# Side-chain changes in a nanobody against chicken Thy-1

The target is Thy-1 membrane glycoprotein from Gallus gallus.

Target sequence: QMIRDLSACLLGQSLRVDCRYENKTSNPLTYEFSLTRQQKHIIQSTISVSENVYRNRANVTMHKNLVCLYLHSFTTSDEGVYMCELKATNDYTGNQIKNITVIKDKLEKC

Starting nanobody, numbered sequentially along the chain: QVQLVETGGGLVQPGGSLRLSCTASGFTARRYATTWYRQAPGKQRELVAVIYPNTDLTNYTDSVRGRFTISRDNTKNMVYLQMNSLKPEDTAVYYCNVPAYNSWGQGTQVTVSS

Computed backbone of the complex, before any changes:
């Protein structure tokens, strides 16, 4: 897998993070979204257990070349470095990771 | 309480079909990835199929592609695995899993044998 772009925008009261990727294999894809402020917090993942505080605030929608995170009720306390990690099952080329710094006042509307 | 229950396993002849069901309670299954795994005796669990959150997008390991279909019924909060053209190599305990909760069912046995 190859991450082509990681971007963020505001959709109403929610943060939307778009992780655009290119398929290199037909193997099942795993993903992980996390937020780092002082420490890493797992928001939604096919690999790791989501933190309870984010689990119910977050939704992920998987598309053919795009995986989207929606974090509802977004506030300045959720600012920080957002990371998207992708790996195809049985992919020997390793993980693809990109991050973006999210600051509420600098986000464009979706 | 978060719970997953697998049903639908059984004994079937080669070439036959079975439909496995994963019933979710305590959460909305559509919001999370649901994965079917299988484990044969003495082997590690292997991923069989995945259905991704909030969409009908699915994927499969190569050994079952074209034979197995994962699907979801959002009104019943259920995920299915339709298994066609079964082979003896498909014999295993099948588990459904929702990784976001680290939630696993107890498994359902599928035996493909003459």
């Amino acid at each position: 897998q190859m991450i082509r772009d990681l971007s963020a925008c505001l959709l109403g009261q929610s943060l939307r993070v778009d992780c655009r990727y290119e398929n290199k294999t037909s193997n099942p894809l795993t993903y992980e979204f996390s937020l780092t402020r002082q420490q890493k917090h797992i928001i939604q993942s096919t690999i790791s257990v989501s933190e309870n505080v984010y689990r119910n605030r977050a939704n992920v929608t998987m598309h053919k070349n795009l995986v989207c995170l929606y974090l509802h009720s977004f506030t300045t306390s959720d600012e920080g470095v957002y990371m998207c990690e992708l790996k195809a099952t049985n992919d020997y080329t390793g993980n693809q990771i990109k991050n973006i710094t999210v600051i509420k006042d600098k986000l464009e509307k979706c | 309480q978060v719970q997953l229950v697998e049903t639908g396993g059984g004994l079937v002849q080669p070439g036959g079909s079975l439909r496995l069901s994963c019933t979710a309670s305590g959460f909305t299954a559509r919001r999370y990835a649901t994965t079917w795994y299988r484990q044969a005796p003495g082997k590690q669990r292997e991923l069989v199929a995945v259905i991704y959150p909030n969409t009908d997008l699915t994927n499969y390991t190569d050994s079952v592609r074209g034979r197995f279909t994962i699907s979801r019924d959002n009104t019943k909060n259920m995920v299915y695995l339709q298994m066609n053209s079964l082979k003896p190599e498909d014999t295993a305990v099948y588990y459904c899993n929702v990784p976001a909760y680290n939630s696993w069912g107890q498994g359902t046995q599928v035996t493909v044998s003459s």

All structures and binding outcomes here are computed predictions, not assay measurements.

## 1. P53N/L57K

P53N/L57K likely makes the nanobody a much looser binder than the starting sequence, which remains the working design. In CDR2, P53 packs against target Y31 and V60, and L57 against target M62 and H63. The mutant has no reliable pose, perhaps because polar side chains replace nonpolar ones on a partly hydrophobic patch.

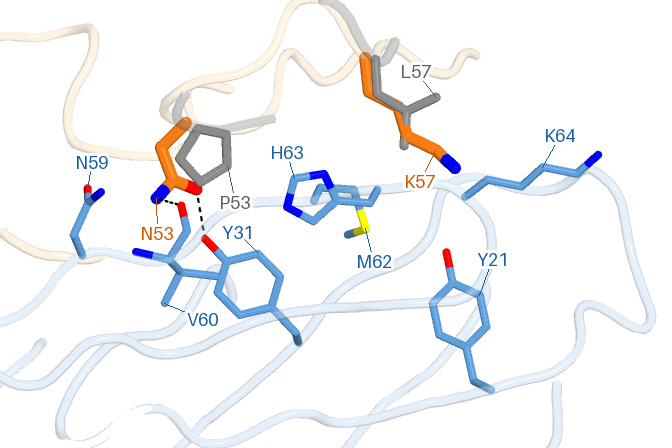
P53N/L57K near target Y31, V60, M62 and H63, with old side chains gray, new ones orange and target residues blue. Only one of the repeated predictions is pictured each time, with dashes for its possible hydrogen bonds; only those that persist from model to model count as bonds in the text.

## 2. Y52I/N54T

Predicted binding after Y52I/N54T is sharply reduced, and no convincing complex forms. In the working design, Y52 of CDR2 hydrogen-bonds to the backbone of target L29 and packs against target L29, Y31 and M62. N54 bonds to the backbone of target V60. Isoleucine lacks tyrosine's ring and hydroxyl, a plausible cost, although threonine may also contribute.

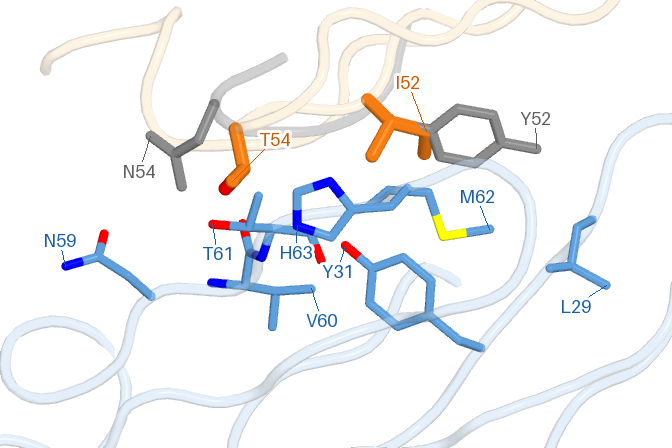
Y52I/N54T laid onto the earlier pose, near target L29, Y31, V60 and M62.

## 3. P53N

With P53N alone, the nanobody is expected to bind less tightly. Its placement becomes uncertain, possibly because asparagine is a poor substitute for proline against target Y31 and V60. The decline is milder than in mutant 1, suggesting that L57K adds a penalty there.

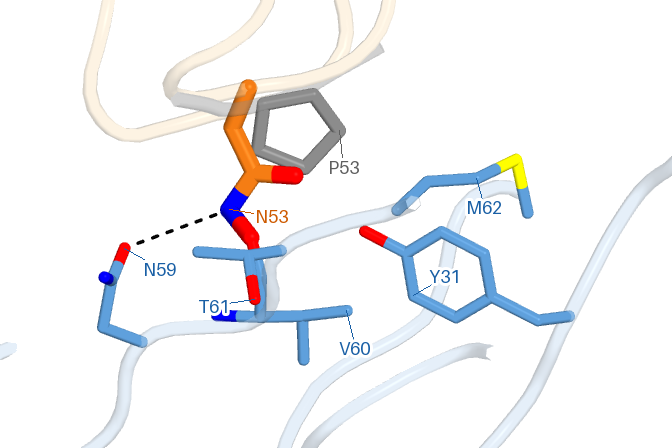
P53N near target Y31 and V60.

## 4. P99S/N102W

P99S/N102W likely loosens binding greatly. These CDR3 positions meet a target loop, with P99 against T46 and N102 against V49. Serine offers less packing surface and tryptophan demands much more room, but without a dependable pose, neither can be singled out.

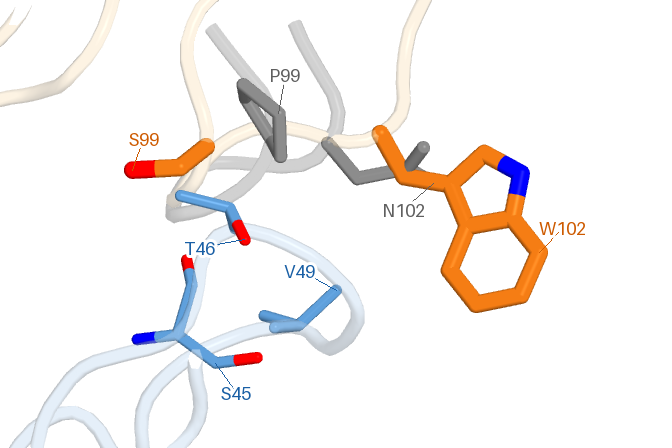
P99S/N102W laid onto the earlier pose, near target T46 and V49.

## 5. T55D/Y101I

Predicted binding improves after T55D/Y101I, and this mutant becomes the working design. In CDR2, T55 hydrogen-bonds to the backbone of target M62, whereas D55 only grazes target T61, M62 and H63. In CDR3, I101 packs against target R55 as tyrosine does. A bond to the backbone of target R55 passes from binder Y32 to binder R31. These contacts do not explain the gain or assign it to either change.

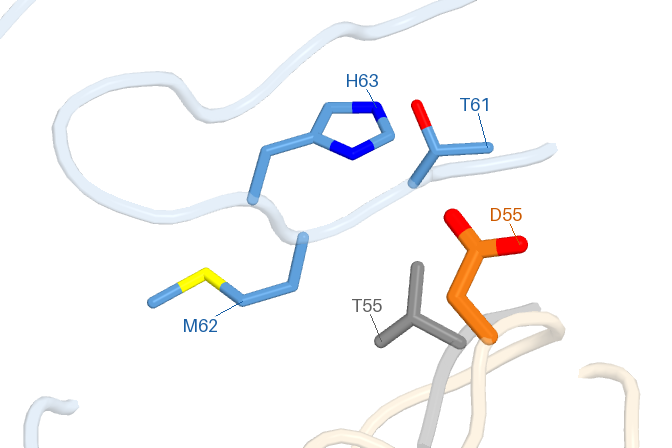
T55D near target T61, M62 and H63.

## 6. P99S

With P99S, the nanobody is expected to bind far less tightly. P99 now rests on target T46 and I47, and the serine mutant cannot be placed with confidence. This change is damaging even without N102W, probably because serine is too small and polar to cover that surface.

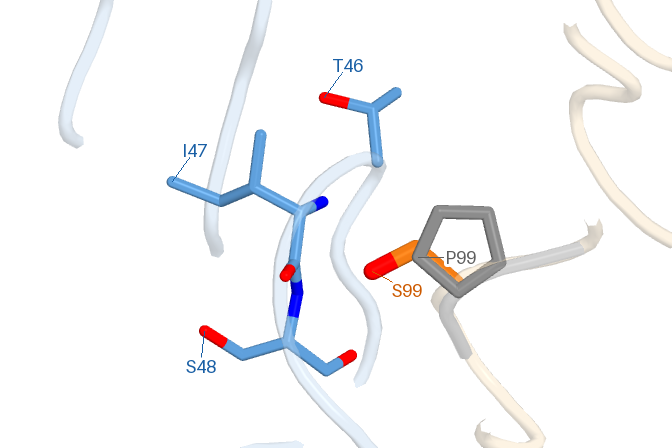
P99S laid onto the earlier pose, near target T46, I47 and S48.

## 7. Y32Q/N59Y

Y32Q/N59Y likely produces a much looser binder, with no settled pose. Y32 in CDR1 packs against target Q44 and R55, while binder N59 in CDR2 bonds to the backbone of target S26 and lies against target P28. Losing the ring at position 32 or crowding the target loop from position 59 could be responsible.

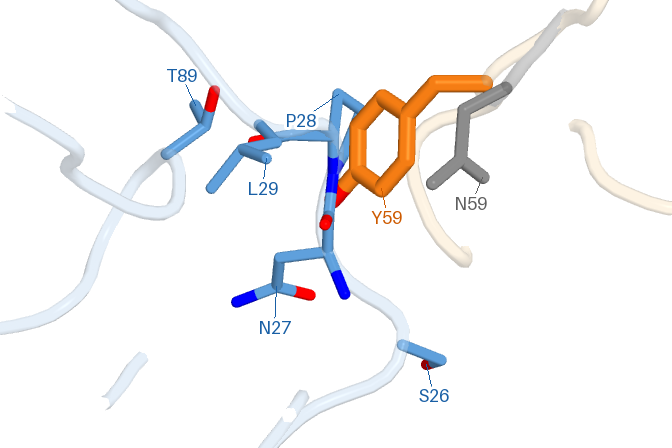
N59Y laid onto the earlier pose, near target S26, N27 and P28.

## 8. R31I/P53N

Predicted binding falls steeply after R31I/P53N, and the binding mode is unresolved. R31 in CDR1 hydrogen-bonds to the backbone of target R55, N56 and A58, which an isoleucine side chain cannot do. That loss probably compounds the cost of P53N beside target Y31 and V60.

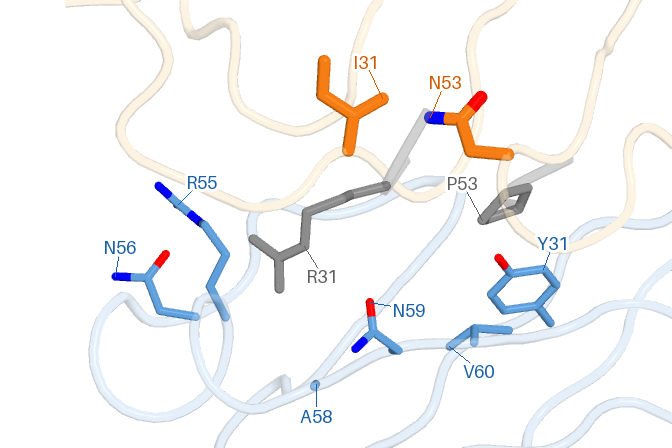
R31I/P53N laid onto the earlier pose, near target Y31, R55, N56, A58 and V60.

## 9. A33Q/D55M

With A33Q/D55M, much weaker binding is expected. A33 in CDR1 packs against target T46, where glutamine may not fit. Methionine also removes the charge of D55, which lies loosely beside target T61, M62 and H63. No trustworthy pose emerges to separate these explanations.

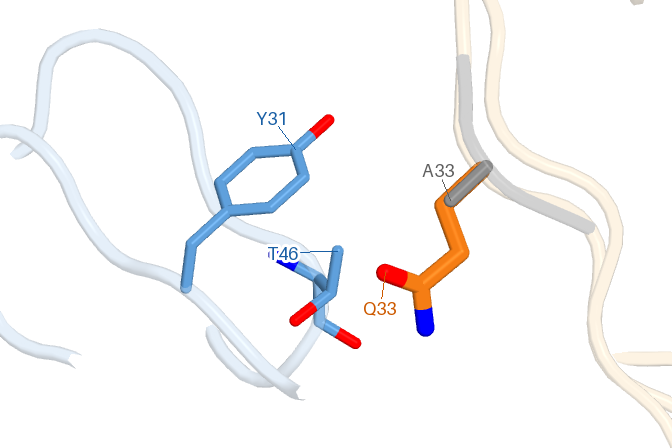
A33Q laid onto the earlier pose, near target Y31 and T46.

## 10. A100S

A100S likely leaves binding neither tighter nor looser, so the working design keeps alanine. The backbone hydrogen bond between this CDR3 residue and target S50 persists. Serine adds side-chain bonds to target Q44 and S50, and further backbone bonds to target S50 and R55. These may merely repay the cost of displacing water from polar groups.

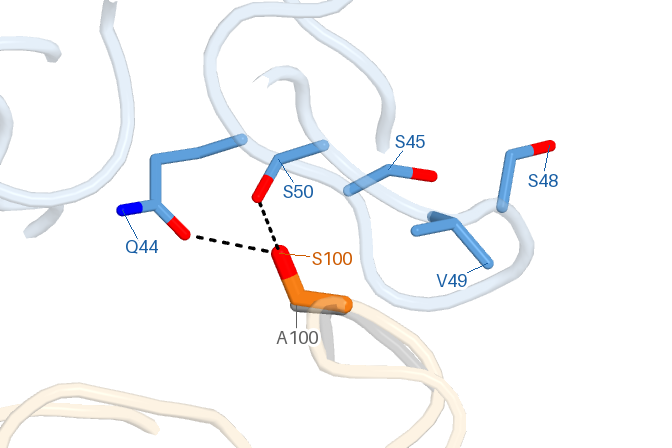
A100S near target Q44, V49 and S50.

## 11. Y32R/N54S

Predicted binding is greatly reduced after Y32R/N54S, which gives no credible pose. Arginine replaces the ring lying against target Q44 and R55, and may be repelled by the positive charge of R55. Serine replaces the asparagine that bonds to the backbone of target V60. Their separate effects are unknown.

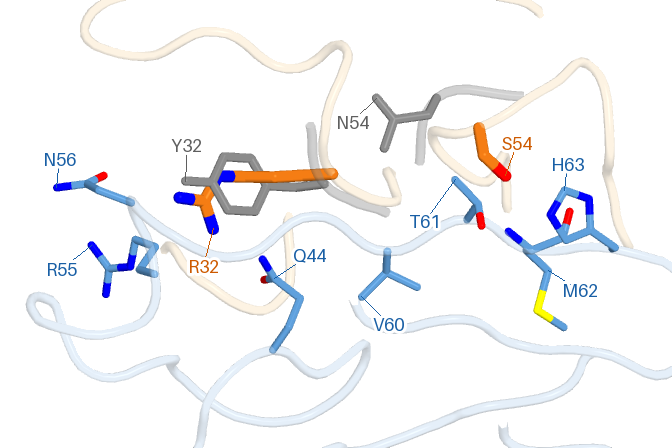
Y32R/N54S laid onto the earlier pose, near target Q44, R55 and V60.

## 12. N54G

With N54G, the nanobody is expected to bind far more tightly, and the change enters the working design. Glycine gives up the bond to target V60 and only brushes target T61 and M62. However, its neighbors P53 and D55 gain backbone-to-backbone hydrogen bonds with target M62. This apparently outweighs the loss of binder R31's bond to target N56, and of Y32 and I101 packing on target R55.

Glycine can adopt backbone angles that are unfavorable for serine and threonine, which may let CDR2 settle against the target strand.

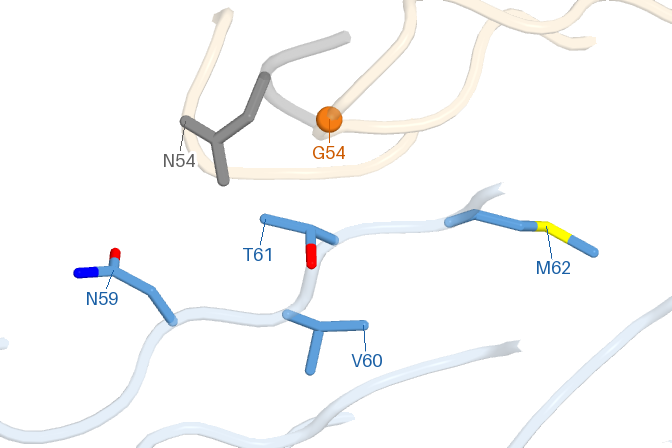
N54G near target V60, T61 and M62.

## 13. P53N/D55G

P53N/D55G likely makes a looser binder than the working design. N53 keeps the backbone bond to target M62 and trades packing on target V60 for hydrogen bonds to target N59 and the V60 backbone. D55 bonds to the M62 backbone and both bonds to and packs against target H63, whereas G55 makes no lasting contact. Binder R31 also loses a bond to target N59. The new bonds apparently fail to cover these losses.

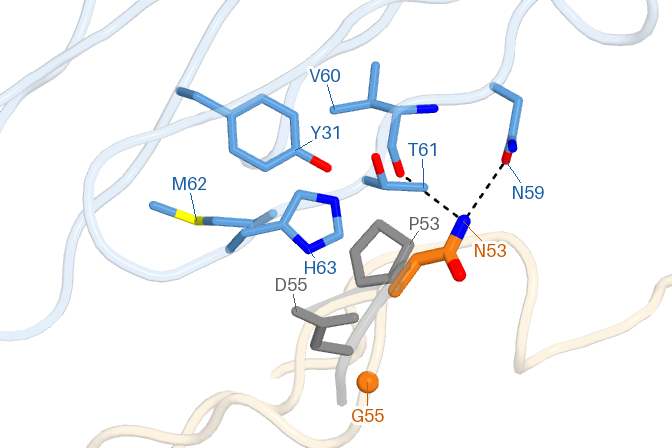
P53N/D55G near target N59, V60, M62 and H63.

## 14. P53M

Predicted binding drops markedly after P53M. Methionine retains the backbone bond to target M62 but packs against target N59 and T61 instead of V60. Its long side chain may be too large for the space beside the strand, although the contacts alone do not account for so large a drop.

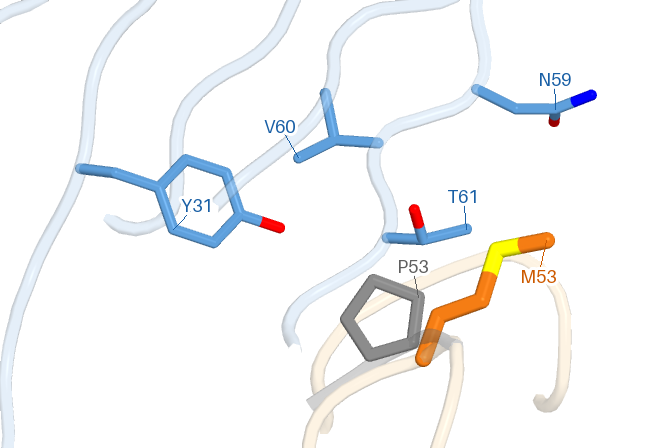
P53M near target N59, V60 and T61.

## 15. P53S/P99Q

With P53S/P99Q, tighter binding is expected, and both changes join the working design. S53 keeps the backbone bond to target M62 but gives up packing on target V60. Q99 preserves contact with target T46 and I47 and extends it to S48. Binder A100 gains packing on target Q44 and another backbone bond to target S50.

Glutamine's reach may suit the loop, while serine may be small enough for position 53. Neither change is tested alone, so the credit cannot be divided.

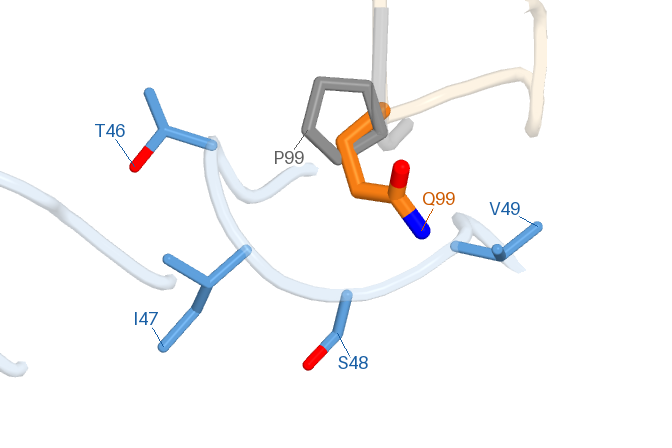
P99Q near target T46, I47 and S48.

## 16. V50H/I101T

V50H/I101T likely weakens binding severely and is not retained. V50 in CDR2 has only glancing contact with target P28, as does I101 with target R55, yet the mutant has no well-defined pose. The old contacts explain little, though histidine could crowd the interface or disturb the nanobody itself.

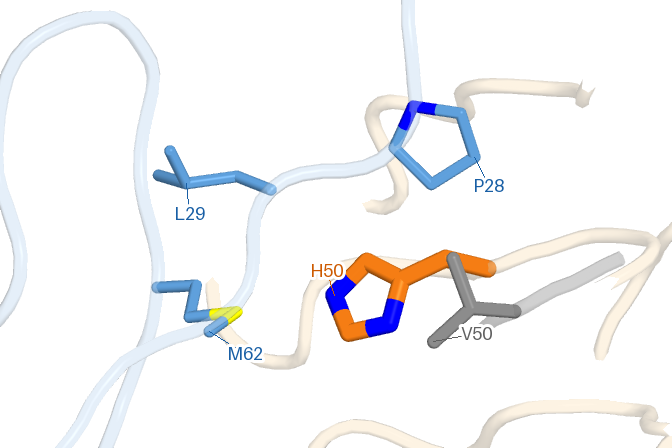
V50H laid onto the earlier pose, near target P28, L29 and M62.

## Final design

The best design is mutant 15, carrying P53S/N54G/T55D/P99Q/Y101I. Its interface is modelled with confidence, and it is predicted to bind far more tightly than the starting nanobody.

Final sequence: QVQLVETGGGLVQPGGSLRLSCTASGFTARRYATTWYRQAPGKQRELVAVIYSGDDLTNYTDSVRGRFTISRDNTKNMVYLQMNSLKPEDTAVYYCNVQAINSWGQGTQVTVSS

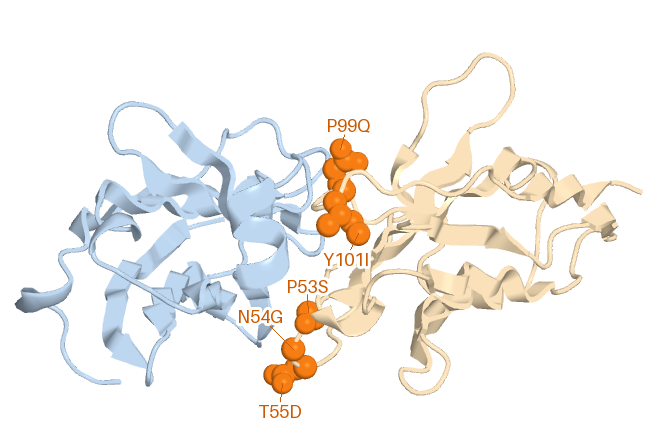
The final complex, with the target pale blue, the binder pale orange and side chains that differ from the start as orange spheres.

## What the target favors

The predictions favor a CDR2 that pairs with the backbone of target M62. Glycine at binder position 54 has the clearest support, flanked by a compact residue at 53 (serine or proline) and an aspartate at 55 that engages target H63. In CDR3, they favor a residue at 99 that covers target T46 and I47, such as glutamine or proline. Alanine or serine serves at 100, whose backbone bonds to target S50.

Around these, binder Y52 and L57 provide aromatic and aliphatic packing on target M62, and Y32 lies against target Q44. Binder R31 and N59 supply hydrogen bonds to the target backbone. These positions are changed only in pairs, so their individual importance is inferred. Framework residues L47 and R65 contact target P28 and S26 but are untested.

The predictions disfavor asparagine or methionine at 53 and serine at 99. More tentatively, they disfavor replacing the tyrosines at 32 and 52 or adding bulk at 33, 50, 59 and 102. Extra side-chain hydrogen bonds do not by themselves improve predicted binding, and the largest gain comes from removing a side chain so that its neighbors can apparently reach the target backbone.